Q: The target is a DUF4325 domain-containing protein from the Parcubacteria group, possibly just one domain of it.

Target sequence: MGKTFIFNKERRGFYERMFRGINFLNFMIIELKKFGLTLTSRDDGREALAAFKPSLNNVSEHETIEIHFSGVNTFSPSWGDEFITPLFQIFGERLILVDMNNLSVQATINLLERIHKIKFNVA

Starting nanobody: QVQLQESGGGLVQPGGSLRLSCSASGSFSILYSMGWYRQALGKQRELVANIIADFLIKYIDSVKGRFTISRDNAKNMVYLQMNSLKPEDTAVYFCNAKEFLSGRGRSTENYWGQGTQVTVSS

This is the structural model for those sequences.
Amino acid sequence: MGKTFIFNKERRGFYERMFRGINFLNFMIIELKKFGLTLTSRDDGREALAAFKPSLNNVSEHETIEIHFSGVNTFSPSWGDEFITPLFQIFGERLILVDMNNLSVQATINLLERIHKIKFNVA
Amino acid sequence: QVQLQESGGGLVQPGGSLRLSCSASGSFSILYSMGWYRQALGKQRELVANIIADFLIKYIDSVKGRFTISRDNAKNMVYLQMNSLKPEDTAVYFCNAKEFLSGRGRSTENYWGQGTQVTVSS
Repeated sequence: MGKTFIFNKERRGFYERMFRGINFLNFMIIELKKFGLTLTSRDDGREALAAFKPSLNNVSEHETIEIHFSGVNTFSPSWGDEFITPLFQIFGERLILVDMNNLSVQATINLLERIHKIKFNVA
Repeated sequence: QVQLQESGGGLVQPGGSLRLSCSASGSFSILYSMGWYRQALGKQRELVANIIADFLIKYIDSVKGRFTISRDNAKNMVYLQMNSLKPEDTAVYFCNAKEFLSGRGRSTENYWGQGTQVTVSS
């Protein structure tokens, strides 16, 4: 799986205004539903992250990543810890969680924050 | 809040091997980076190797192929296997760990060990 971002002339201007002070901002968007609607296996979470490892070797300080939870029915701490936690270690505050209305997602993210003593940015 | 303790330094002949270990203890959030720096007499401290999220690894060019960094996040340990050692590798080796301040991923706090001497001499 390669890097995916939303890019067009009008959207570029919007993101450049939102992140004032950055010359150019690349977005990467990952829709977790593309891995399935029930995200519970630790091994599956590890393999999902592996799809991005080649893209992660040269991450710049200006790259952001959005993780979209829309459509996900179940999201477990085991899956999340293998996928979300390493991305936070790489992107820091530039990791943004989007569409977290599902209660399973909220519970898992809250648990990961408590276990690791971190706080995610939620859009 | 993080204490780092190195071990494994010593005196070794050229071509020999050493394995450095470093343990992290104390009160901290996730240590997103762990690594090794070195400082030879009369020189500035320089990065040797670091590892982020147990798979994103960087080495300085002079040690590539000879040194291997690895990490055990569950034990908060980082290791440096040093093979084919040369006299120019002689230095004090420092363990480093990086934590995000307040856990939000914005600012970095660096922690350093006291250093362990590695001497490569016949």

How does the nanobody sit?

A: All structures here are predicted, and each outcome comes from comparing modelled interfaces, not from measurement. Numbering runs sequentially along each chain.

CDR1 lies against target Q89 and H116 to I118. CDR2 covers a helical patch including target K53, L56, P86 and I90. CDR3 rests on target F88 and G92 and reaches the loop residues E93 and K119. This design is the first parent.

Q: What does L31N/F55D/G103W do?

A: Binder L31 grazes target Q89, F55 packs against target K53, L56 and I90, and G103 shares a backbone hydrogen bond with target K119. The mutant is a large predicted loss, with no reliable pose. Putting a charge on a mostly hydrophobic patch may be costly, but the swaps cannot be separated.

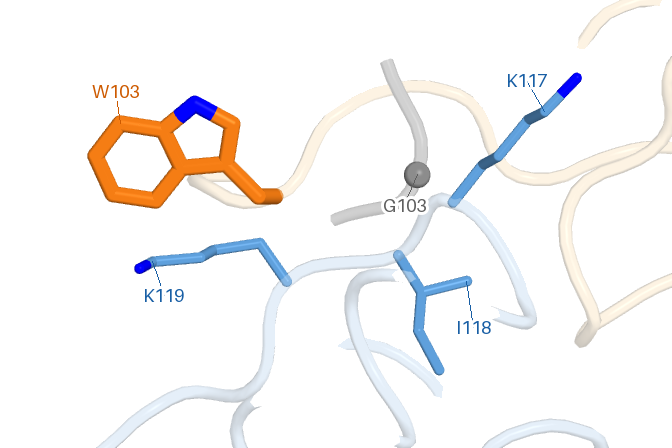
G103W on the parent's pose near target K117, I118 and K119, with the old residue gray, the new orange and the target blue. In every panel, a dashed line is a polar contact in that particular model; only those that persist from model to model count as bonds in the text.

Q: And L31T/I52N/L56I?

A: Binder L31 brushes target Q89, while binder I52 and L56 both lean on target I90. Again the predicted loss is large. No convincing complex forms, possibly because the hydrophobic cover over target I90 is disturbed.

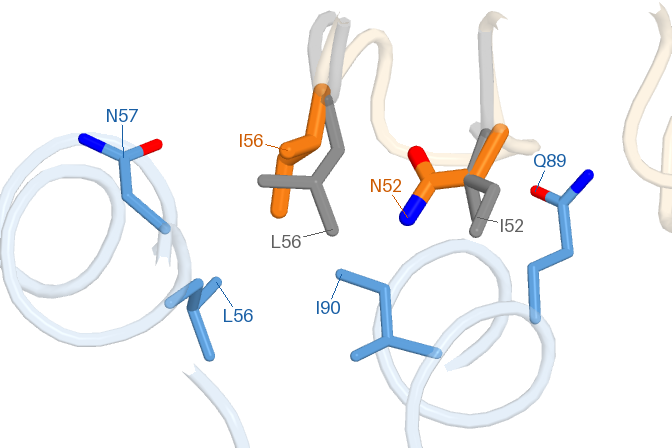
L56I and I52N on the parent's pose, with target L56, N57, Q89 and I90.

Q: How about L31S/A53K/F100Y?

A: Besides L31's light touch on target Q89, binder A53 sits against target P86 and Q89, and F100 against target F88 and G92. This brings a large predicted loss and an uncertain placement. Lysine may be too long for alanine's space, though the other swaps could also matter.

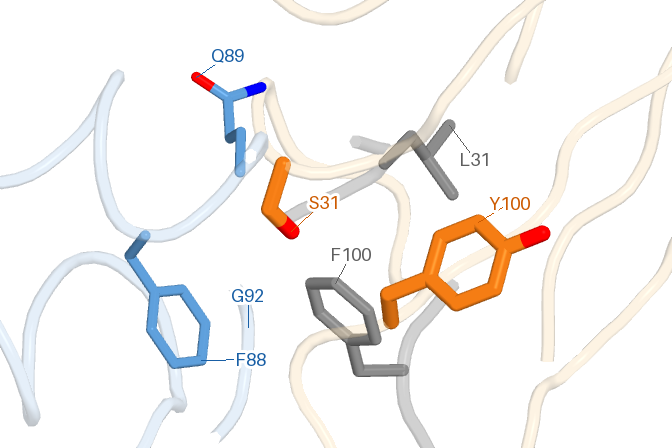
F100Y and L31S on the parent's pose, with target F88, Q89 and G92.

Q: What happens with I30L/A53G?

A: Binder I30 contacts target Q89 and I118 and bonds to the H116 backbone; A53 meets target P86 and Q89. The prediction is a large loss. With no dependable pose, contacts cannot explain it.

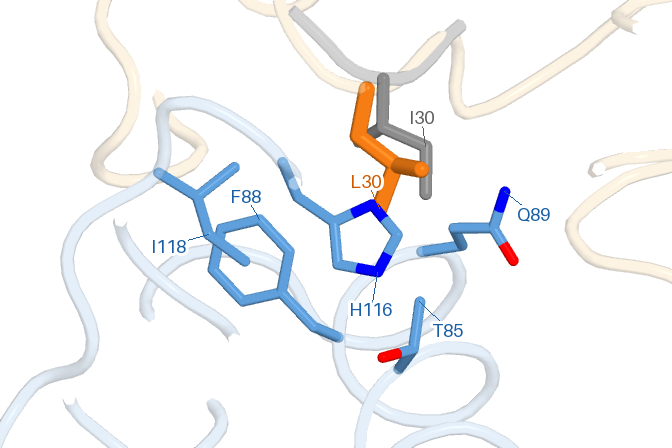
I30L beside target T85, F88, Q89, H116 and I118.

Q: And F55L/R104K?

A: Binder F55 spans target K53, L56 and I90, and R104 lies along target K119. A large predicted loss follows, with no settled pose. Both swaps preserve their general chemistry, so the cause is unclear.

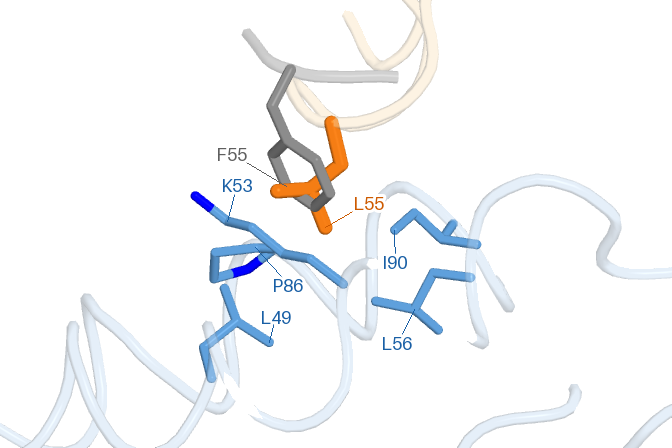
F55L on the parent's pose, with target L49, K53, L56, P86 and I90.

Q: What about F55I/I57E/G103P?

A: Binder F55 covers that same patch, I57 has no consistent contact, and G103 bonds to the target K119 backbone. This mutant is a predicted gain and becomes the parent.

Binder I55 packs against target L49 and I90 and makes a backbone hydrogen bond to K53, while E57 finds no steady partner. P103 keeps the backbone bond and adds packing on target I118 and K119. Binder F100 now reaches target Q89, and R104 hydrogen-bonds to target N121 and the F120 backbone. Proline may stiffen CDR3 in a useful shape, but no swap is isolated.

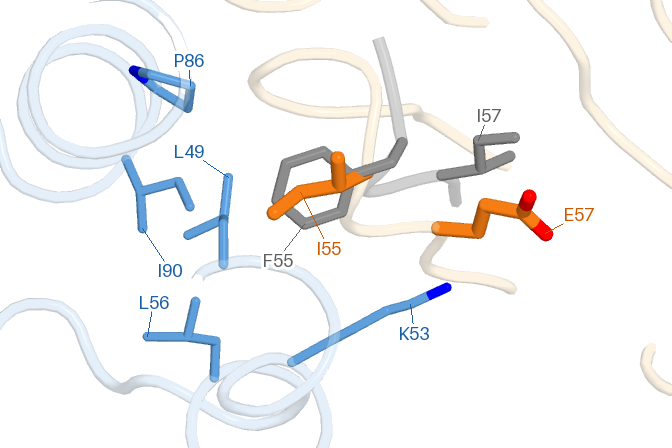
F55I and I57E with target L49, K53, L56, P86 and I90.

Q: How does A53G/S107E fare?

A: In this parent, binder A53 nestles against target P86, Q89 and I90, and S107 has no regular partner. The result is a predicted loss. G53 only skims those residues, E107 stays unengaged, and binder I55 trades target I90 for K53. Removing the methyl group may loosen the local packing.

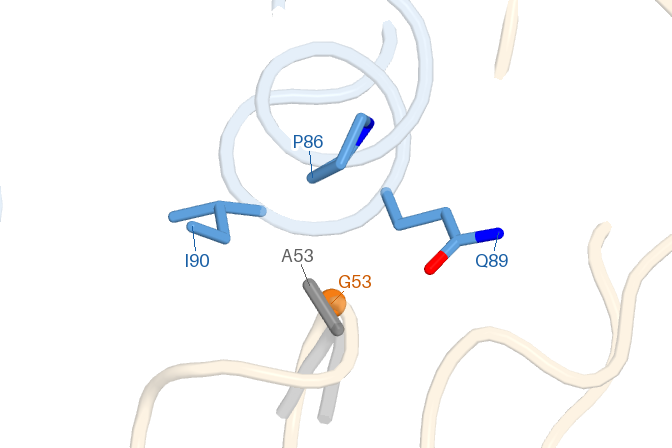
A53G beside target P86, Q89 and I90.

Q: And F28D/A53G?

A: Binder F28 makes no lasting contact, and A53 rests on target P86, Q89 and I90. This too is a predicted loss. D28 gains no partner, G53 hardly reaches the helix, and binder I55 shifts as before. The repeated pattern suggests glycine is unhelpful in these combinations.

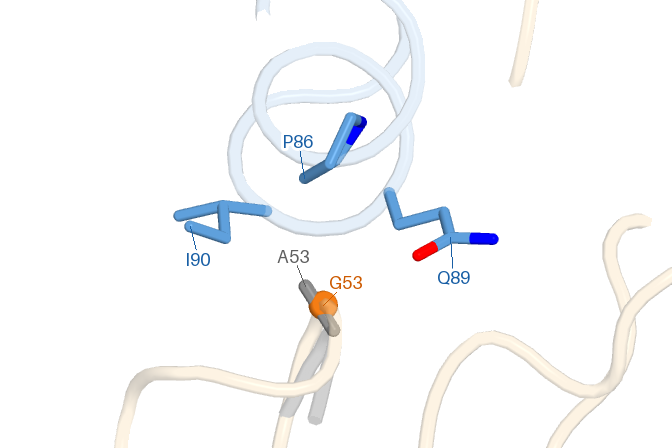
A53G facing target P86, Q89 and I90.

Q: What about Y32R/A53G?

A: Binder Y32 leans on target Q89, and A53 on target P86, Q89 and I90. The pair gives a large predicted gain, making it the new parent.

Binder R32 still packs against target Q89 and hydrogen-bonds to the Q89 and I90 backbones, despite the like charge of target R94 nearby. Binder L31 adds a backbone bond to target Q89, and I30 picks up target F88 and a backbone bond with H116. G53 just grazes target Q89, and I55 leaves target I90.

Arginine suits the free carbonyls at a helix end, and glycine might let the loops settle around it. Neither swap appears alone, so the gain belongs to the pair.

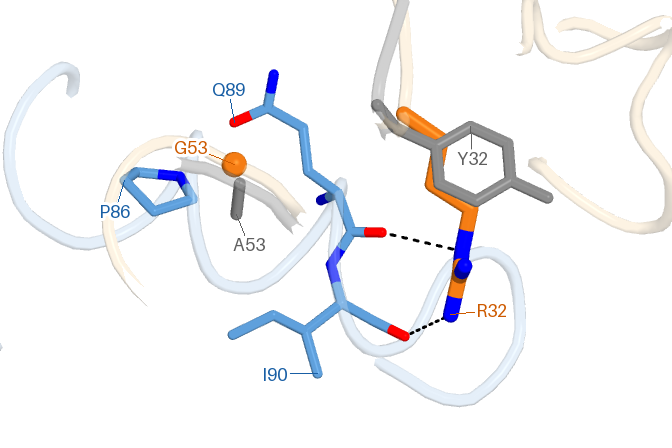
Y32R and A53G with target P86, Q89 and I90.

Q: What does R32K/D54N/I55F do?

A: Binder R32 holds the target Q89 and I90 backbones, D54 sits near the like-charged target E82, and I55 touches target L49 and K53. The prediction is essentially unchanged, so the parent stays.

K32 keeps the backbone bonds, N54 removes the like-charge pairing, and F55 also covers target A50, L56 and I90. Target K53 gains packing from binder L56 and a salt bridge from binder E57, but framework N73 loses its hydrogen bond to target Q89. These changes may offset one another.

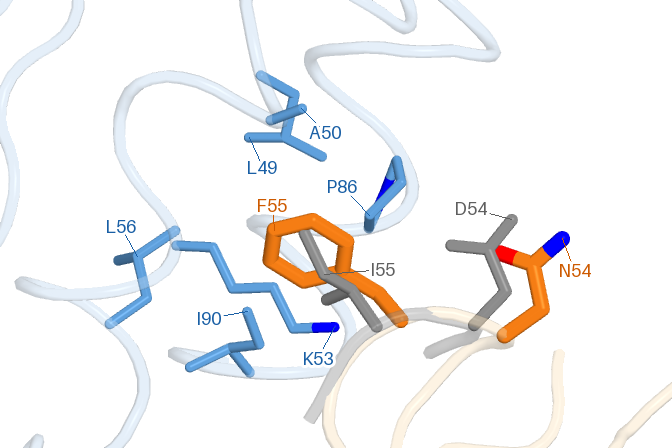
I55F and D54N with target L49, A50, K53, L56, P86 and I90.

Q: And F100I/R104F?

A: Binder F100 covers target F88, Q89 and G92. R104 lies along target K119 and hydrogen-bonds to N121 and the E93 and F120 backbones. Together the swaps give a predicted loss.

I100 reaches only target F88. F104 packs against target K119 to N121 but keeps only the backbone bond with E93. Binder G105 loses its own bond to target E93, and I30 lets go of target F88 and H116. Less packing and fewer hydrogen bonds probably both contribute.

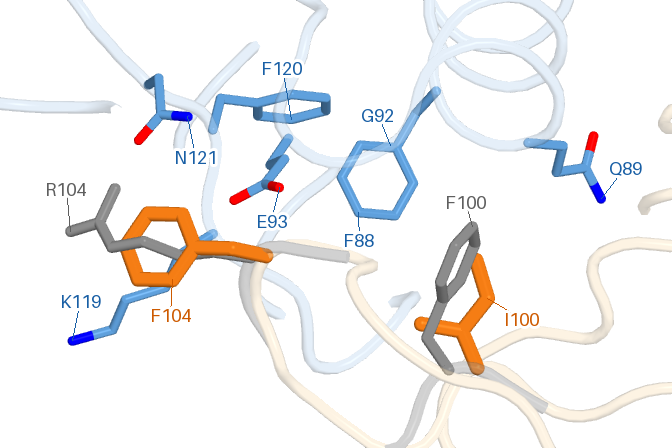
R104F and F100I with target F88, Q89, G92, E93 and K119 to N121.

Q: How about L56I/E57Y/F100S?

A: Binder L56 contacts the target's L56, N57 and I90, E57 brushes target K53, and F100 covers target F88, Q89 and G92. The predicted loss is large, leaving no trustworthy pose. Serine cannot replace an aromatic surface, which is one possible cause.

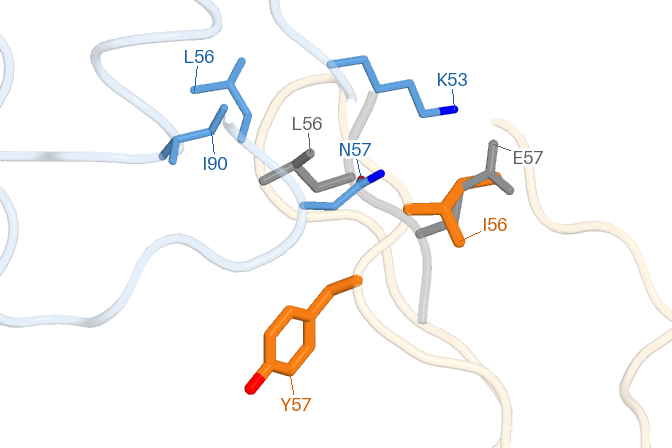
E57Y and L56I on the parent's pose, with target K53, L56, N57 and I90.

Q: What happens with I52P/G105R?

A: Binder I52 rests on target Q89 and I90, and G105 shares a backbone bond with target E93. The mutant shows a large predicted loss.

P52 retains only target I90, and R105 scarcely meets target E93. Binder P103 and R104 lose their backbone bonds to target K119 and E93, and F100 loses target Q89, although E57 gains a salt bridge with target K53. Adding proline and removing glycine both restrict the backbone, which may distort the loops.

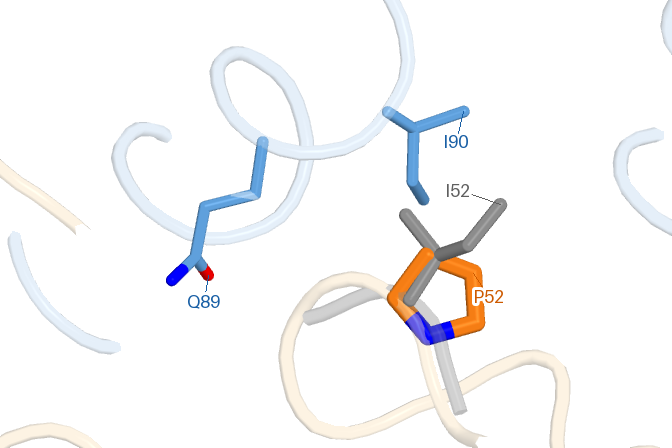
I52P beside target Q89 and I90.

Q: And I30T/L56A/R104F?

A: Binder I30 touches target F88, Q89 and H116; binder L56 touches target L56, N57 and I90; R104 engages target E93 and K119 to N121. A large loss is predicted, without a credible pose. Weakening contacts in all three CDRs at once is a plausible reason.

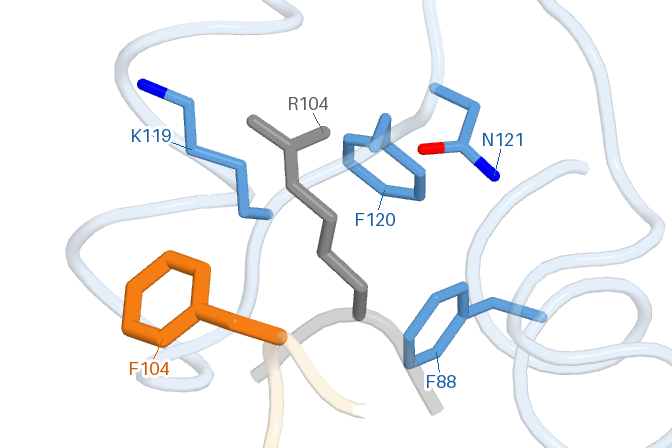
R104F with target F88, K119, F120 and N121.

Q: What about S29Q/I55E/R104W?

A: Binder S29 meets target K117, I55 meets target L49 and K53, and R104 engages target E93 and K119 to N121. This is a large predicted loss, and the placement is unresolved. Glutamate may suit the hydrophobic patch poorly, and tryptophan may not reproduce arginine's hydrogen bonds.

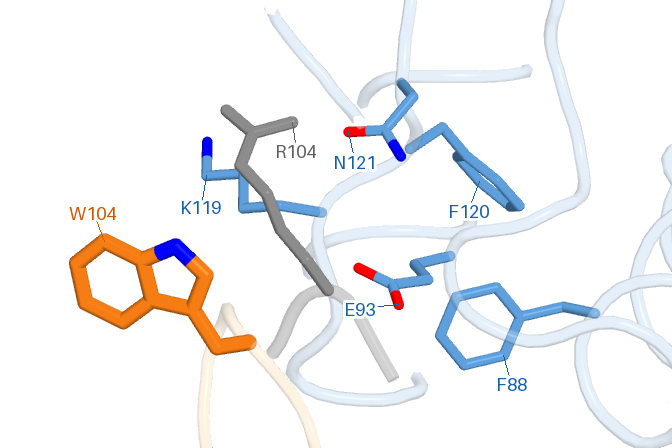
R104W on the parent's pose, with target F88, E93, K119, F120 and N121.

Q: Which design comes out best overall?

A: The one carrying Y32R/A53G/F55I/I57E/G103P, a large predicted gain over the start, with a confidently modelled interface.

Its sequence: QVQLQESGGGLVQPGGSLRLSCSASGSFSILRSMGWYRQALGKQRELVANIIGDILEKYIDSVKGRFTISRDNAKNMVYLQMNSLKPEDTAVYFCNAKEFLSPRGRSTENYWGQGTQVTVSS

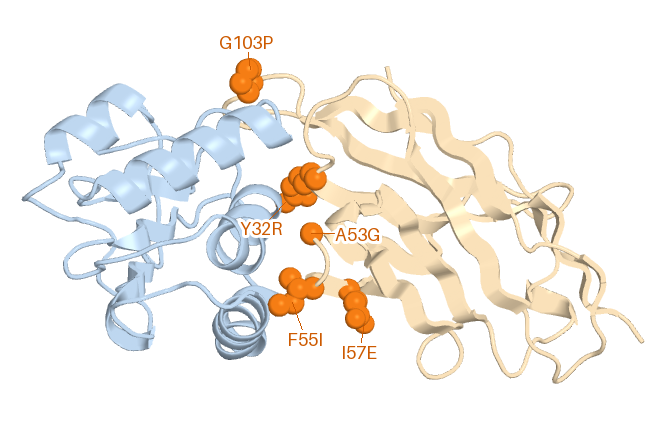
The final complex, with the target pale blue, the binder pale orange and side chains that differ from the start as orange spheres.

Q: What does this target want from a binder?

A: The predictions favor surrounding target F88, Q89 and I90 with hydrophobic side chains: binder I30, I52, L56 and the aromatic F100. Binder position 32 suits a long, positive hydrogen-bond donor, arginine or perhaps lysine. G53 features in a gain only alongside R32. Position 55 accepts isoleucine or phenylalanine, though the mutant containing leucine loses.

In CDR3, they favor P103, R104 and G105, which hydrogen-bond to the target loops at E93 and K119 to N121. Binder R106 adds a salt bridge to target E93 but is never varied.

They disfavor mutants with an acid at binder position 55, smaller or polar replacements at the hydrophobic positions, an aromatic at 104, or P52 with R105. Every mutant combines swaps, so these preferences for single positions remain inferences.